Student: The target is the DNA repair protein RadC from Bacillota, possibly just one domain of it: MKRNIFLFFQFLGDVDREHFVVICLDTKNQPTAINVCHVGSLNASLVHPREVMKPAILSNAASILVGHNHPSGNSEPSQEDIQVTRKLVEAGKIMGIELLDHIVIGEDEFVSLKEKGYI

The starting nanobody, numbered sequentially along its chain, is: EVQLLESGGGLVQPGGSLRLSCAASGRTDAIVAMAWFRQAPGKERELVSEIVGERDKSYADSVKGRFTISRDNSKNTLYLQMNSLKPEDTAVYYCNAVVDEGDYHRQYWGQGTLVTVSS

Predicted starting complex, target first:
Amino acid sequence: MKRNIFLFFQFLGDVDREHFVVICLDTKNQPTAINVCHVGSLNASLVHPREVMKPAILSNAASILVGHNHPSGNSEPSQEDIQVTRKLVEAGKIMGIELLDHIVIGEDEFVSLKEKGYI
Amino acid sequence: EVQLLESGGGLVQPGGSLRLSCAASGRTDAIVAMAWFRQAPGKERELVSEIVGERDKSYADSVKGRFTISRDNSKNTLYLQMNSLKPEDTAVYYCNAVVDEGDYHRQYWGQGTLVTVSS
């Protein structure tokens, strides 16, 4: 069954600051944990793979989904978003915890970085 | 652009049934998913059920076995059959559609329809 993964991150449309969230998934792609890894302006040094992978390892995740919001309402991914995504793909390959997608949430709109070819 | 219009809410006794409808108009051929959400007083909006494409349905645990989502593509209408209603089902129910806009996905919301379950 295919599920609209944007809905896992819907609460990010209601927050007034940038949040970066990790959803940990089991082998059946069911959510087992959700963690807010960062609040405030994103950059690659603040959203480090160790902060994303730590909850994933501790929850024995098979894979992860990540998402973050743009308070501006624009869902276009920034260069920082792309950098973080690429680092998480590489960390996931090393750790055996695949990054399935990164969802960028704006005002009533979203972008999948997997659909855009960054994953 | 997509417009959504809900109907079918009302007052019903515990154990009763209601059928909600959501008529979609506009660019309905670009809709990739539709869903029902609800928001009870003092609570956050929550996903009740979704349908991806024509056949991939899912339900919140609290409504499984009691609610059935369906979609009639010839009428561009989404339905929610609600059986065995309980007081905790009282909420404003919202229709949601996710539309593929090409560069991004956009969601659209209806105005909501109130369901009240009380003796």

All structures and binding outcomes here are computed predictions, not measurements.

What does H105S do in the binder's CDR3?

Tutor: It scores below the starting design. His105 lies against the target's Phe110, and their backbones share a hydrogen bond. With serine, no reliable binding arrangement emerges. Serine can still make backbone bonds, so the loss of the ring beside Phe110 may be what hurts.

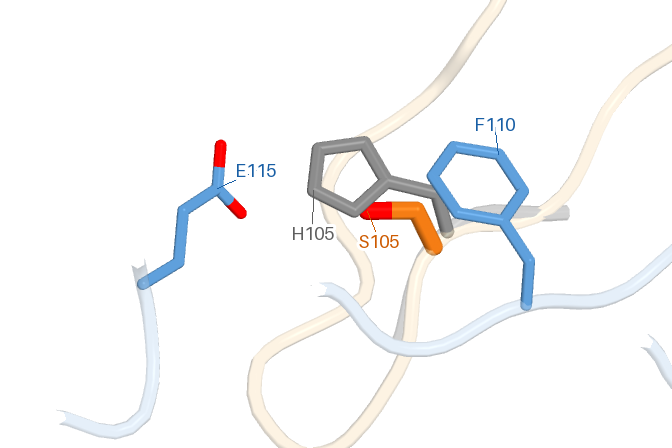
H105S beside the target's Phe110 and Glu115, with the old side chain gray, the new one orange and target residues blue. The close-ups each come from a single predicted structure, whose polar contacts are dashed; a bond that most other predictions lack is treated as absent in the text.

Student: How about K57Y in CDR2 together with Q107N in CDR3?

Tutor: The pair is predicted to be harmless, with no gain. Lys57 only grazes the target's Met1, and tyrosine finds no lasting partner. The shorter Asn107 keeps glutamine's contact with the target's Phe6 and its backbone bond to Asp108, but fits less closely against Asp108. Framework Phe37 loses the target's Gln10. The starting design stays.

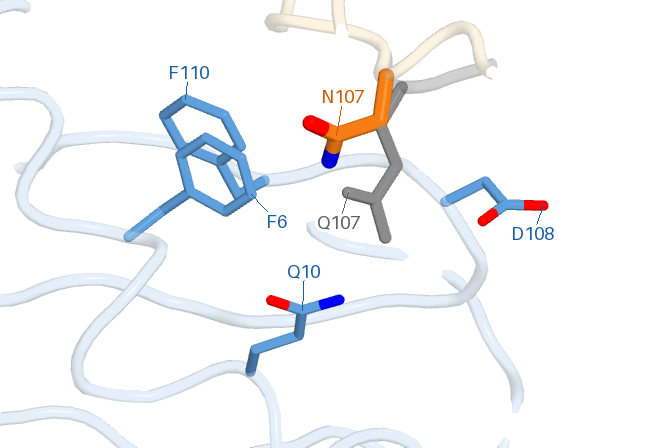
Q107N with the target's Phe6, Gln10, Asp108 and Phe110.

Student: What happens with Y104F?

Tutor: It scores level with the start and is not kept. Either ring at this CDR3 position rests against the target's Glu109, which suggests that the hydroxyl adds little. The binder's Phe37 again loses Gln10, at no evident cost.

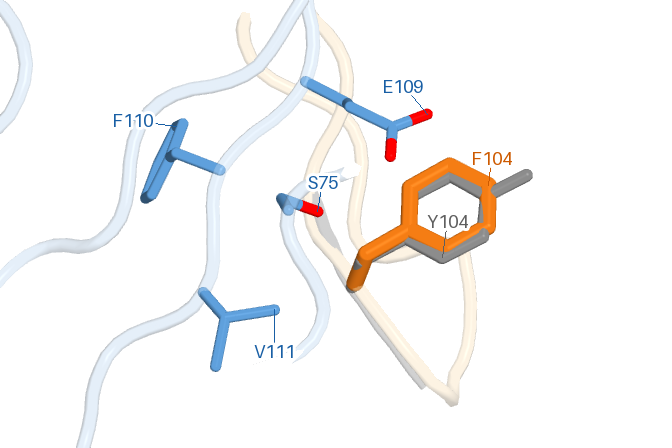
Y104F with the target's Ser75, Glu109, Phe110 and Val111.

Student: And S58G in CDR2?

Tutor: That is predicted to be harmless, though not helpful enough to keep. Ser58 brushes the target's Met1 and Arg3, while glycine brushes only Met1, and the binder's Val52 lets go of the target's Lys2. The serine seems too peripheral to matter much.

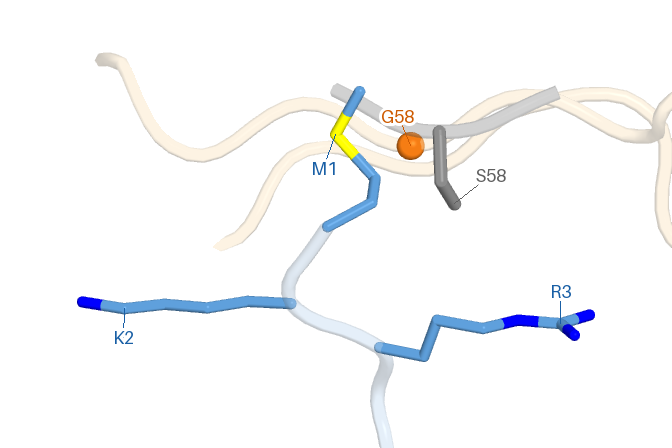
S58G with the target's Met1, Lys2 and Arg3.

Student: What about combining V52I and R106L?

Tutor: This design scores far below the start. In CDR2, Val52 nestles against the target's Lys2, Arg3 and Asn4, while in CDR3, Arg106 forms a salt bridge with Glu109. After the edits, the binder cannot be placed with confidence. Leucine cannot pair with a charge, and isoleucine might crowd the target's N-terminus, but either edit could be responsible.

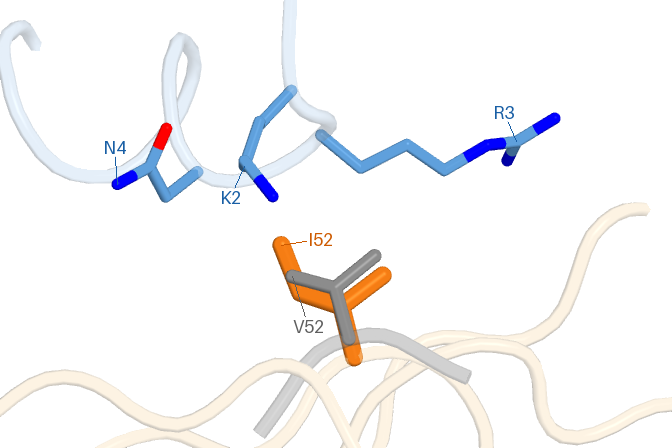
V52I with the target's Lys2, Arg3 and Asn4.

Student: How does K57L with H105Y fare?

Tutor: It scores above the start and becomes the best design so far. Tyr105 preserves histidine's backbone bond and contact with the target's Phe110, and also reaches Glu115, touching it and forming a hydrogen bond. Leu57 gives up lysine's faint contact with the target's Met1, which the binder's Val32 now meets. Tyrosine's longer reach is the likelier explanation, though the edits are not separated. Both carry forward.

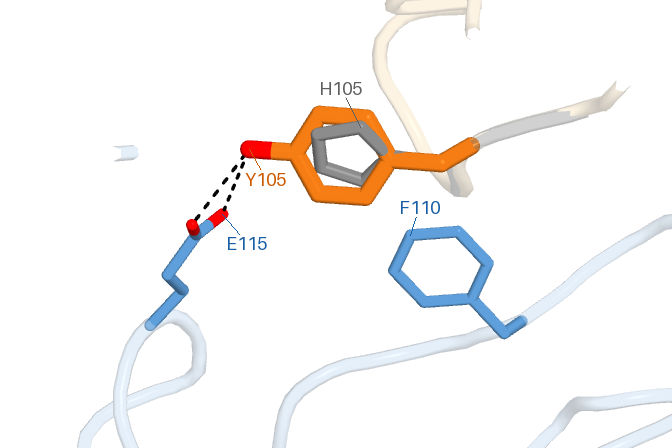
H105Y with the target's Phe110 and Glu115.

Student: From there, what do A33V and Y105R do?

Tutor: Together they are predicted to be harmful. In CDR1, Val33 touches the target's Asn4 just as alanine does. Arg105 keeps both interactions with Phe110 and forms a salt bridge with Glu115, but no longer lies snugly against it. The binder's Asp56 gains the target's Lys2, while Val32 loses Met1. A flexible charged chain may be a poor substitute for a ring here, although valine could share the blame.

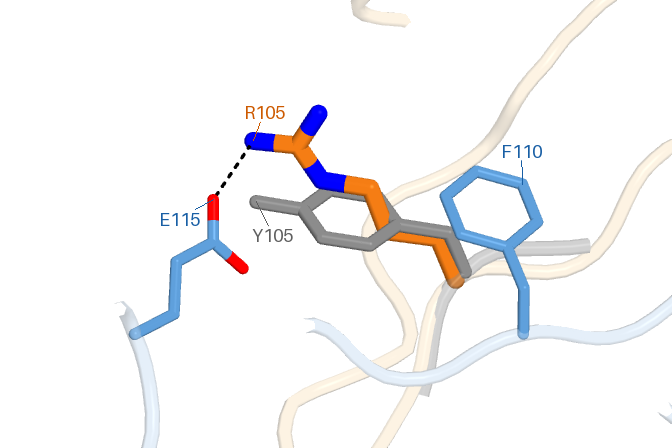
Y105R with the target's Phe110 and Glu115.

Student: What if V32S is paired with R106L?

Tutor: The result scores far below the best design so far, and no dependable complex is predicted. Serine removes the nonpolar side chain that meets the target's Met1. Arg106, in this background, only skims the target's Glu107, Asp108 and Glu109. Both designs containing Leu106 fare badly, so a greasy residue may be unwelcome by this acidic stretch, but each carries a second edit.

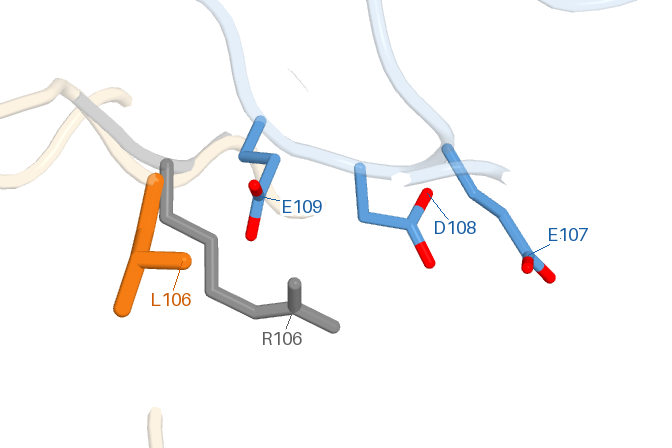
R106L with the target's Glu107, Asp108 and Glu109.

Student: And R106H alone?

Tutor: It is predicted to be harmless. In place of arginine's glancing contacts, histidine settles against the target's Asp108 and hydrogen bonds to its backbone. Arginine is therefore not essential, and another polar side chain can apparently serve. With no clear gain, Arg106 stays.

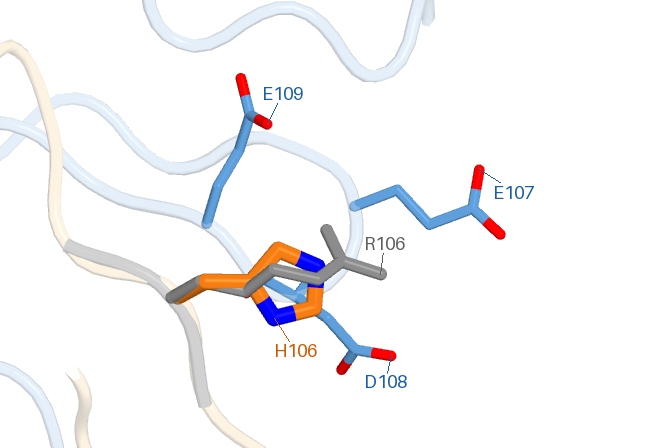
R106H with the target's Glu107, Asp108 and Glu109.

Student: What does Y105N do?

Tutor: This single edit scores far below the best design so far. Asparagine retains the backbone bond and contact with the target's Phe110, and even a hydrogen bond to Glu115, but loses tyrosine's close fit against Glu115. Elsewhere, the binder's Glu50 gains the target's Asn4, Val32 loses Met1, and Gln107 loses a hydrogen bond to Asp108. I infer that hydrogen bonding alone is insufficient at 105, and that the broad ring matters.

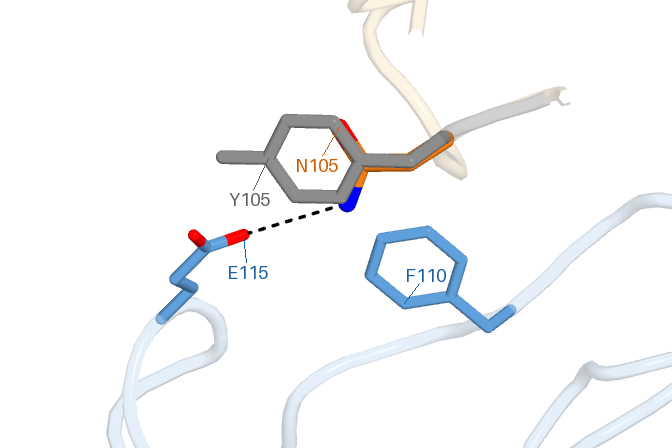
Y105N with the target's Phe110 and Glu115.

Student: How about V52N with Y105W?

Tutor: That combination is predicted to be harmful. Asn52 holds on to the target's Arg3 and Asn4 but loses Met1, as does the binder's Val32. Trp105 keeps its interactions with Phe110, yet contacts the target's Lys2 instead of Glu115. A larger ring thus does not reproduce tyrosine's contacts, though the cost could also come from making position 52 polar.

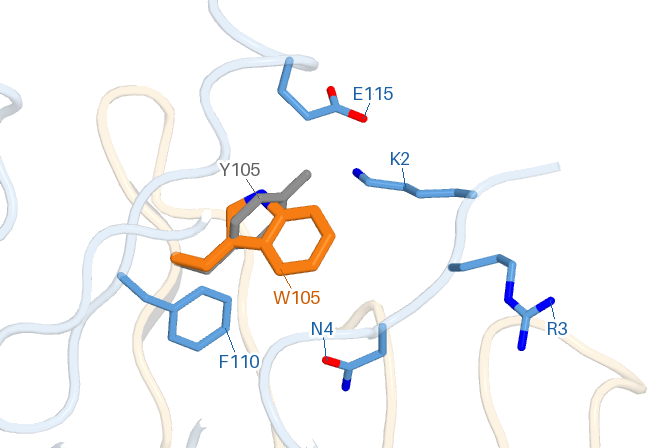
Y105W with the target's Lys2, Arg3, Asn4, Phe110 and Glu115.

Student: What comes of A33L in CDR1?

Tutor: It scores about even with the best design so far. Alanine touches the target's Asn4, whereas leucine reaches Lys2 and Phe6. The binder's Phe37 and Asn96 also meet Phe6, while Val32 loses Met1. There seems to be room for a larger side chain, but the rearrangement brings no net benefit, so Ala33 remains.

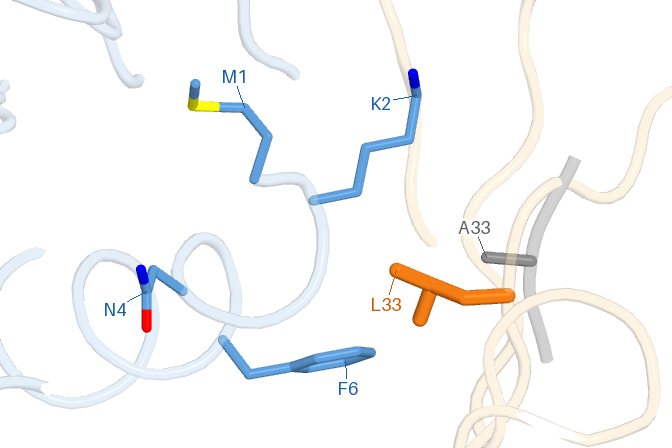
A33L with the target's Met1, Lys2, Asn4 and Phe6.

Student: And Q107L in CDR3?

Tutor: It is predicted to be helpful, and this becomes the best design so far. Glutamine's side chain hydrogen bonds to the target's Gln10 and Asp108. Leucine gives up those bonds, keeps the backbone bond and contact with Asp108, and tucks against Phe9 and Phe110. The binder's Ala33, Ala35 and Phe37 all gain the target's Phe6, although Phe37 loses Leu7. A nonpolar side chain probably suits these aromatic surroundings better than an amide does.

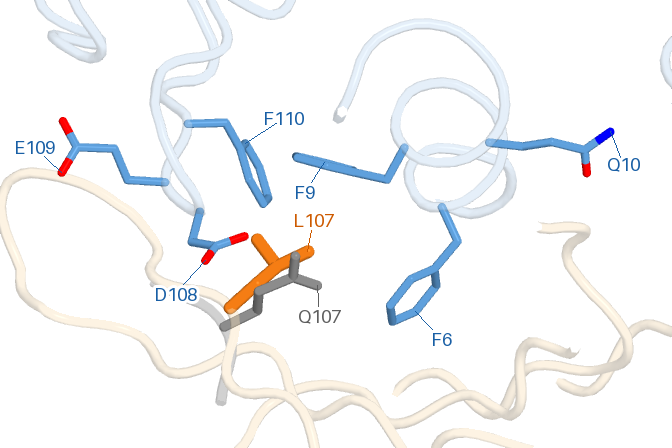
Q107L with the target's Phe6, Phe9, Gln10, Asp108, Glu109 and Phe110.

Student: With Leu107 in place, what do E50I and Y105F do?

Tutor: They score far below the best design so far, and the binder docks differently. Position 50 in CDR2 moves from the target's Phe6 to Phe8 and Phe11. Phe105 leaves Phe110 and Glu115, touching the target's Leu12 and forming a backbone bond with its Ile34. Losing the hydroxyl that can bond to Glu115 may contribute, but so may replacing a charged glutamate with isoleucine.

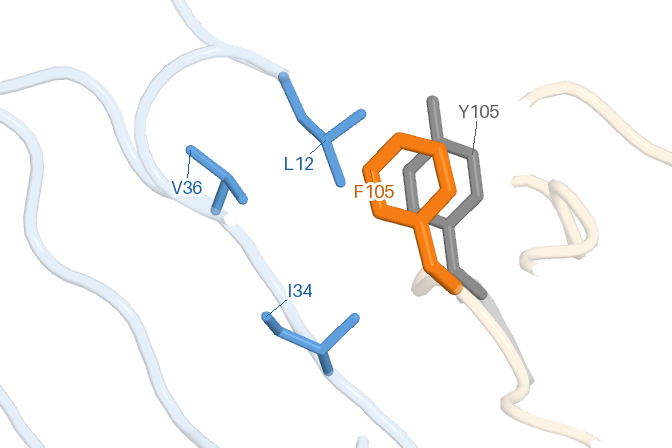
Y105F with the target's Leu12, Ile34 and Val36, the old binder overlaid on the new pose.

Student: What about D56N plus D103R?

Tutor: These are predicted to be very harmful, again with a different docking arrangement. In CDR2, Asp56 has a salt bridge with the target's Arg3, whereas Asn56 has no stable partner. In CDR3, Asp103 makes a hydrogen bond involving backbone with the target's Lys116, whereas Arg103 merely grazes Asn35. Both edits remove negative charge near a basic target residue, a plausible cause, but their shares are unknown.

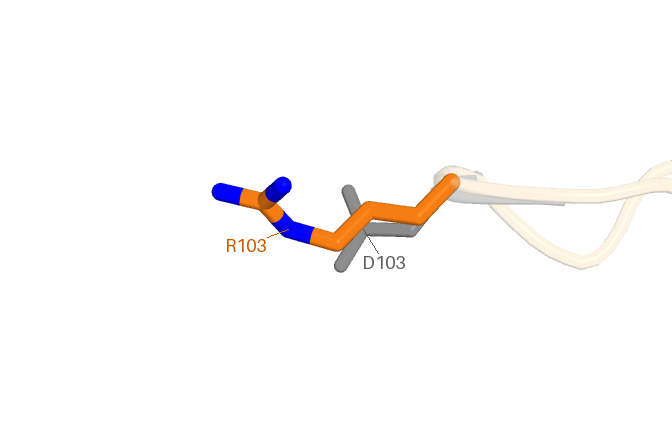
D103R with the old binder overlaid on the new pose and no target residue near enough to draw.

Student: What is the effect of A35D in CDR1?

Tutor: On its own, it scores far below the best design so far. Ala35 sits against the target's Phe6, but aspartate only brushes Leu7, and the binder shifts. Its Ala33 and Phe37 lose Phe6 too, and Val32 loses Met1. New contacts from Phe37 to the target's Gln10 and from Leu107 to Phe6 do not compensate. Burying a charge against a phenylalanine is costly, which probably explains the displacement.

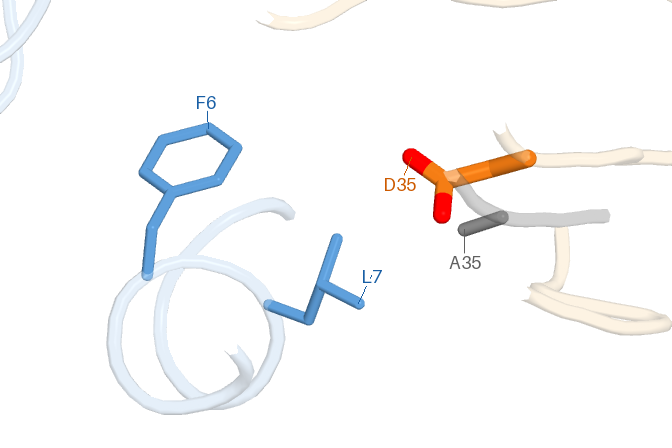
A35D with the target's Phe6 and Leu7.

Student: And D29S, also in CDR1?

Tutor: It scores above the best design so far and is kept. Neither aspartate nor serine holds a contact with the target, and the only gain is between the binder's Val52 and the target's Arg3. The contacts do not really explain this improvement.

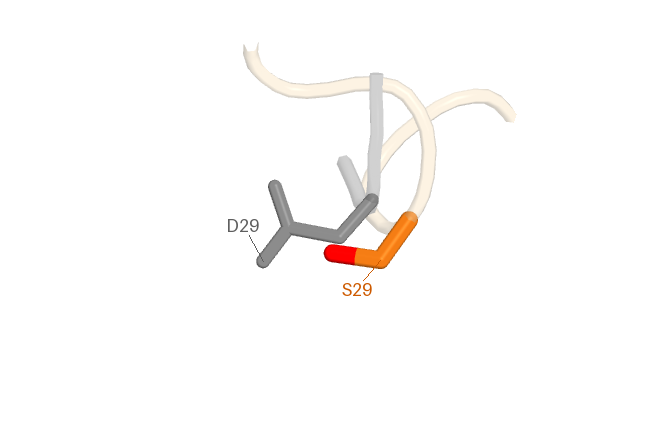
D29S, with no target residue near enough to draw.

Student: Which design is best overall?

Tutor: The one carrying D29S, K57L, H105Y and Q107L, which scores far above the start and has a confidently predicted interface: EVQLLESGGGLVQPGGSLRLSCAASGRTSAIVAMAWFRQAPGKERELVSEIVGERDLSYADSVKGRFTISRDNSKNTLYLQMNSLKPEDTAVYYCNAVVDEGDYYRLYWGQGTLVTVSS

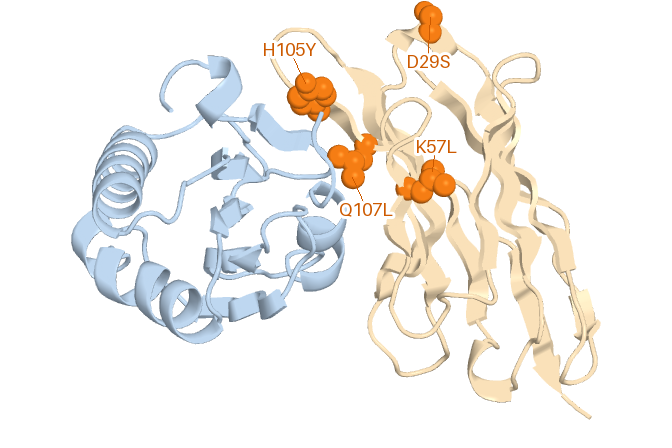
The whole final complex, with the target pale blue, the binder pale orange and side chains that differ from the start as orange spheres.

Student: So what does this target want from a binder?

Tutor: The predictions favor a CDR3 that runs along the target's Asp108 to Phe110, with backbone hydrogen bonds from binder positions 105 and 107. At 105 they favor tyrosine, which fits against both Phe110 and Glu115 and hydrogen bonds to the latter. At 107 they favor leucine, against Phe9 and Phe110. Position 106 takes arginine or histidine beside the acidic stretch, and 104 takes tyrosine or phenylalanine.

They also favor a largely nonpolar cradle for the target's Phe6, formed by the binder's Ala33, Ala35, Phe37, Leu47 and Val98, with Glu50 and Asn96 alongside. The binder's Val32 and Val52 cover the target's N-terminus, Asp56 pairs with Arg3, and Asp103 bonds to Lys116. Ser29 is preferred to aspartate for reasons that remain unclear.

The clearest things to avoid are aspartate at 35 and a small polar residue at 105. Leucine at 106, replacing Glu50, and removing the negative charges at 56 and 103 also look risky, though that evidence comes only from paired edits.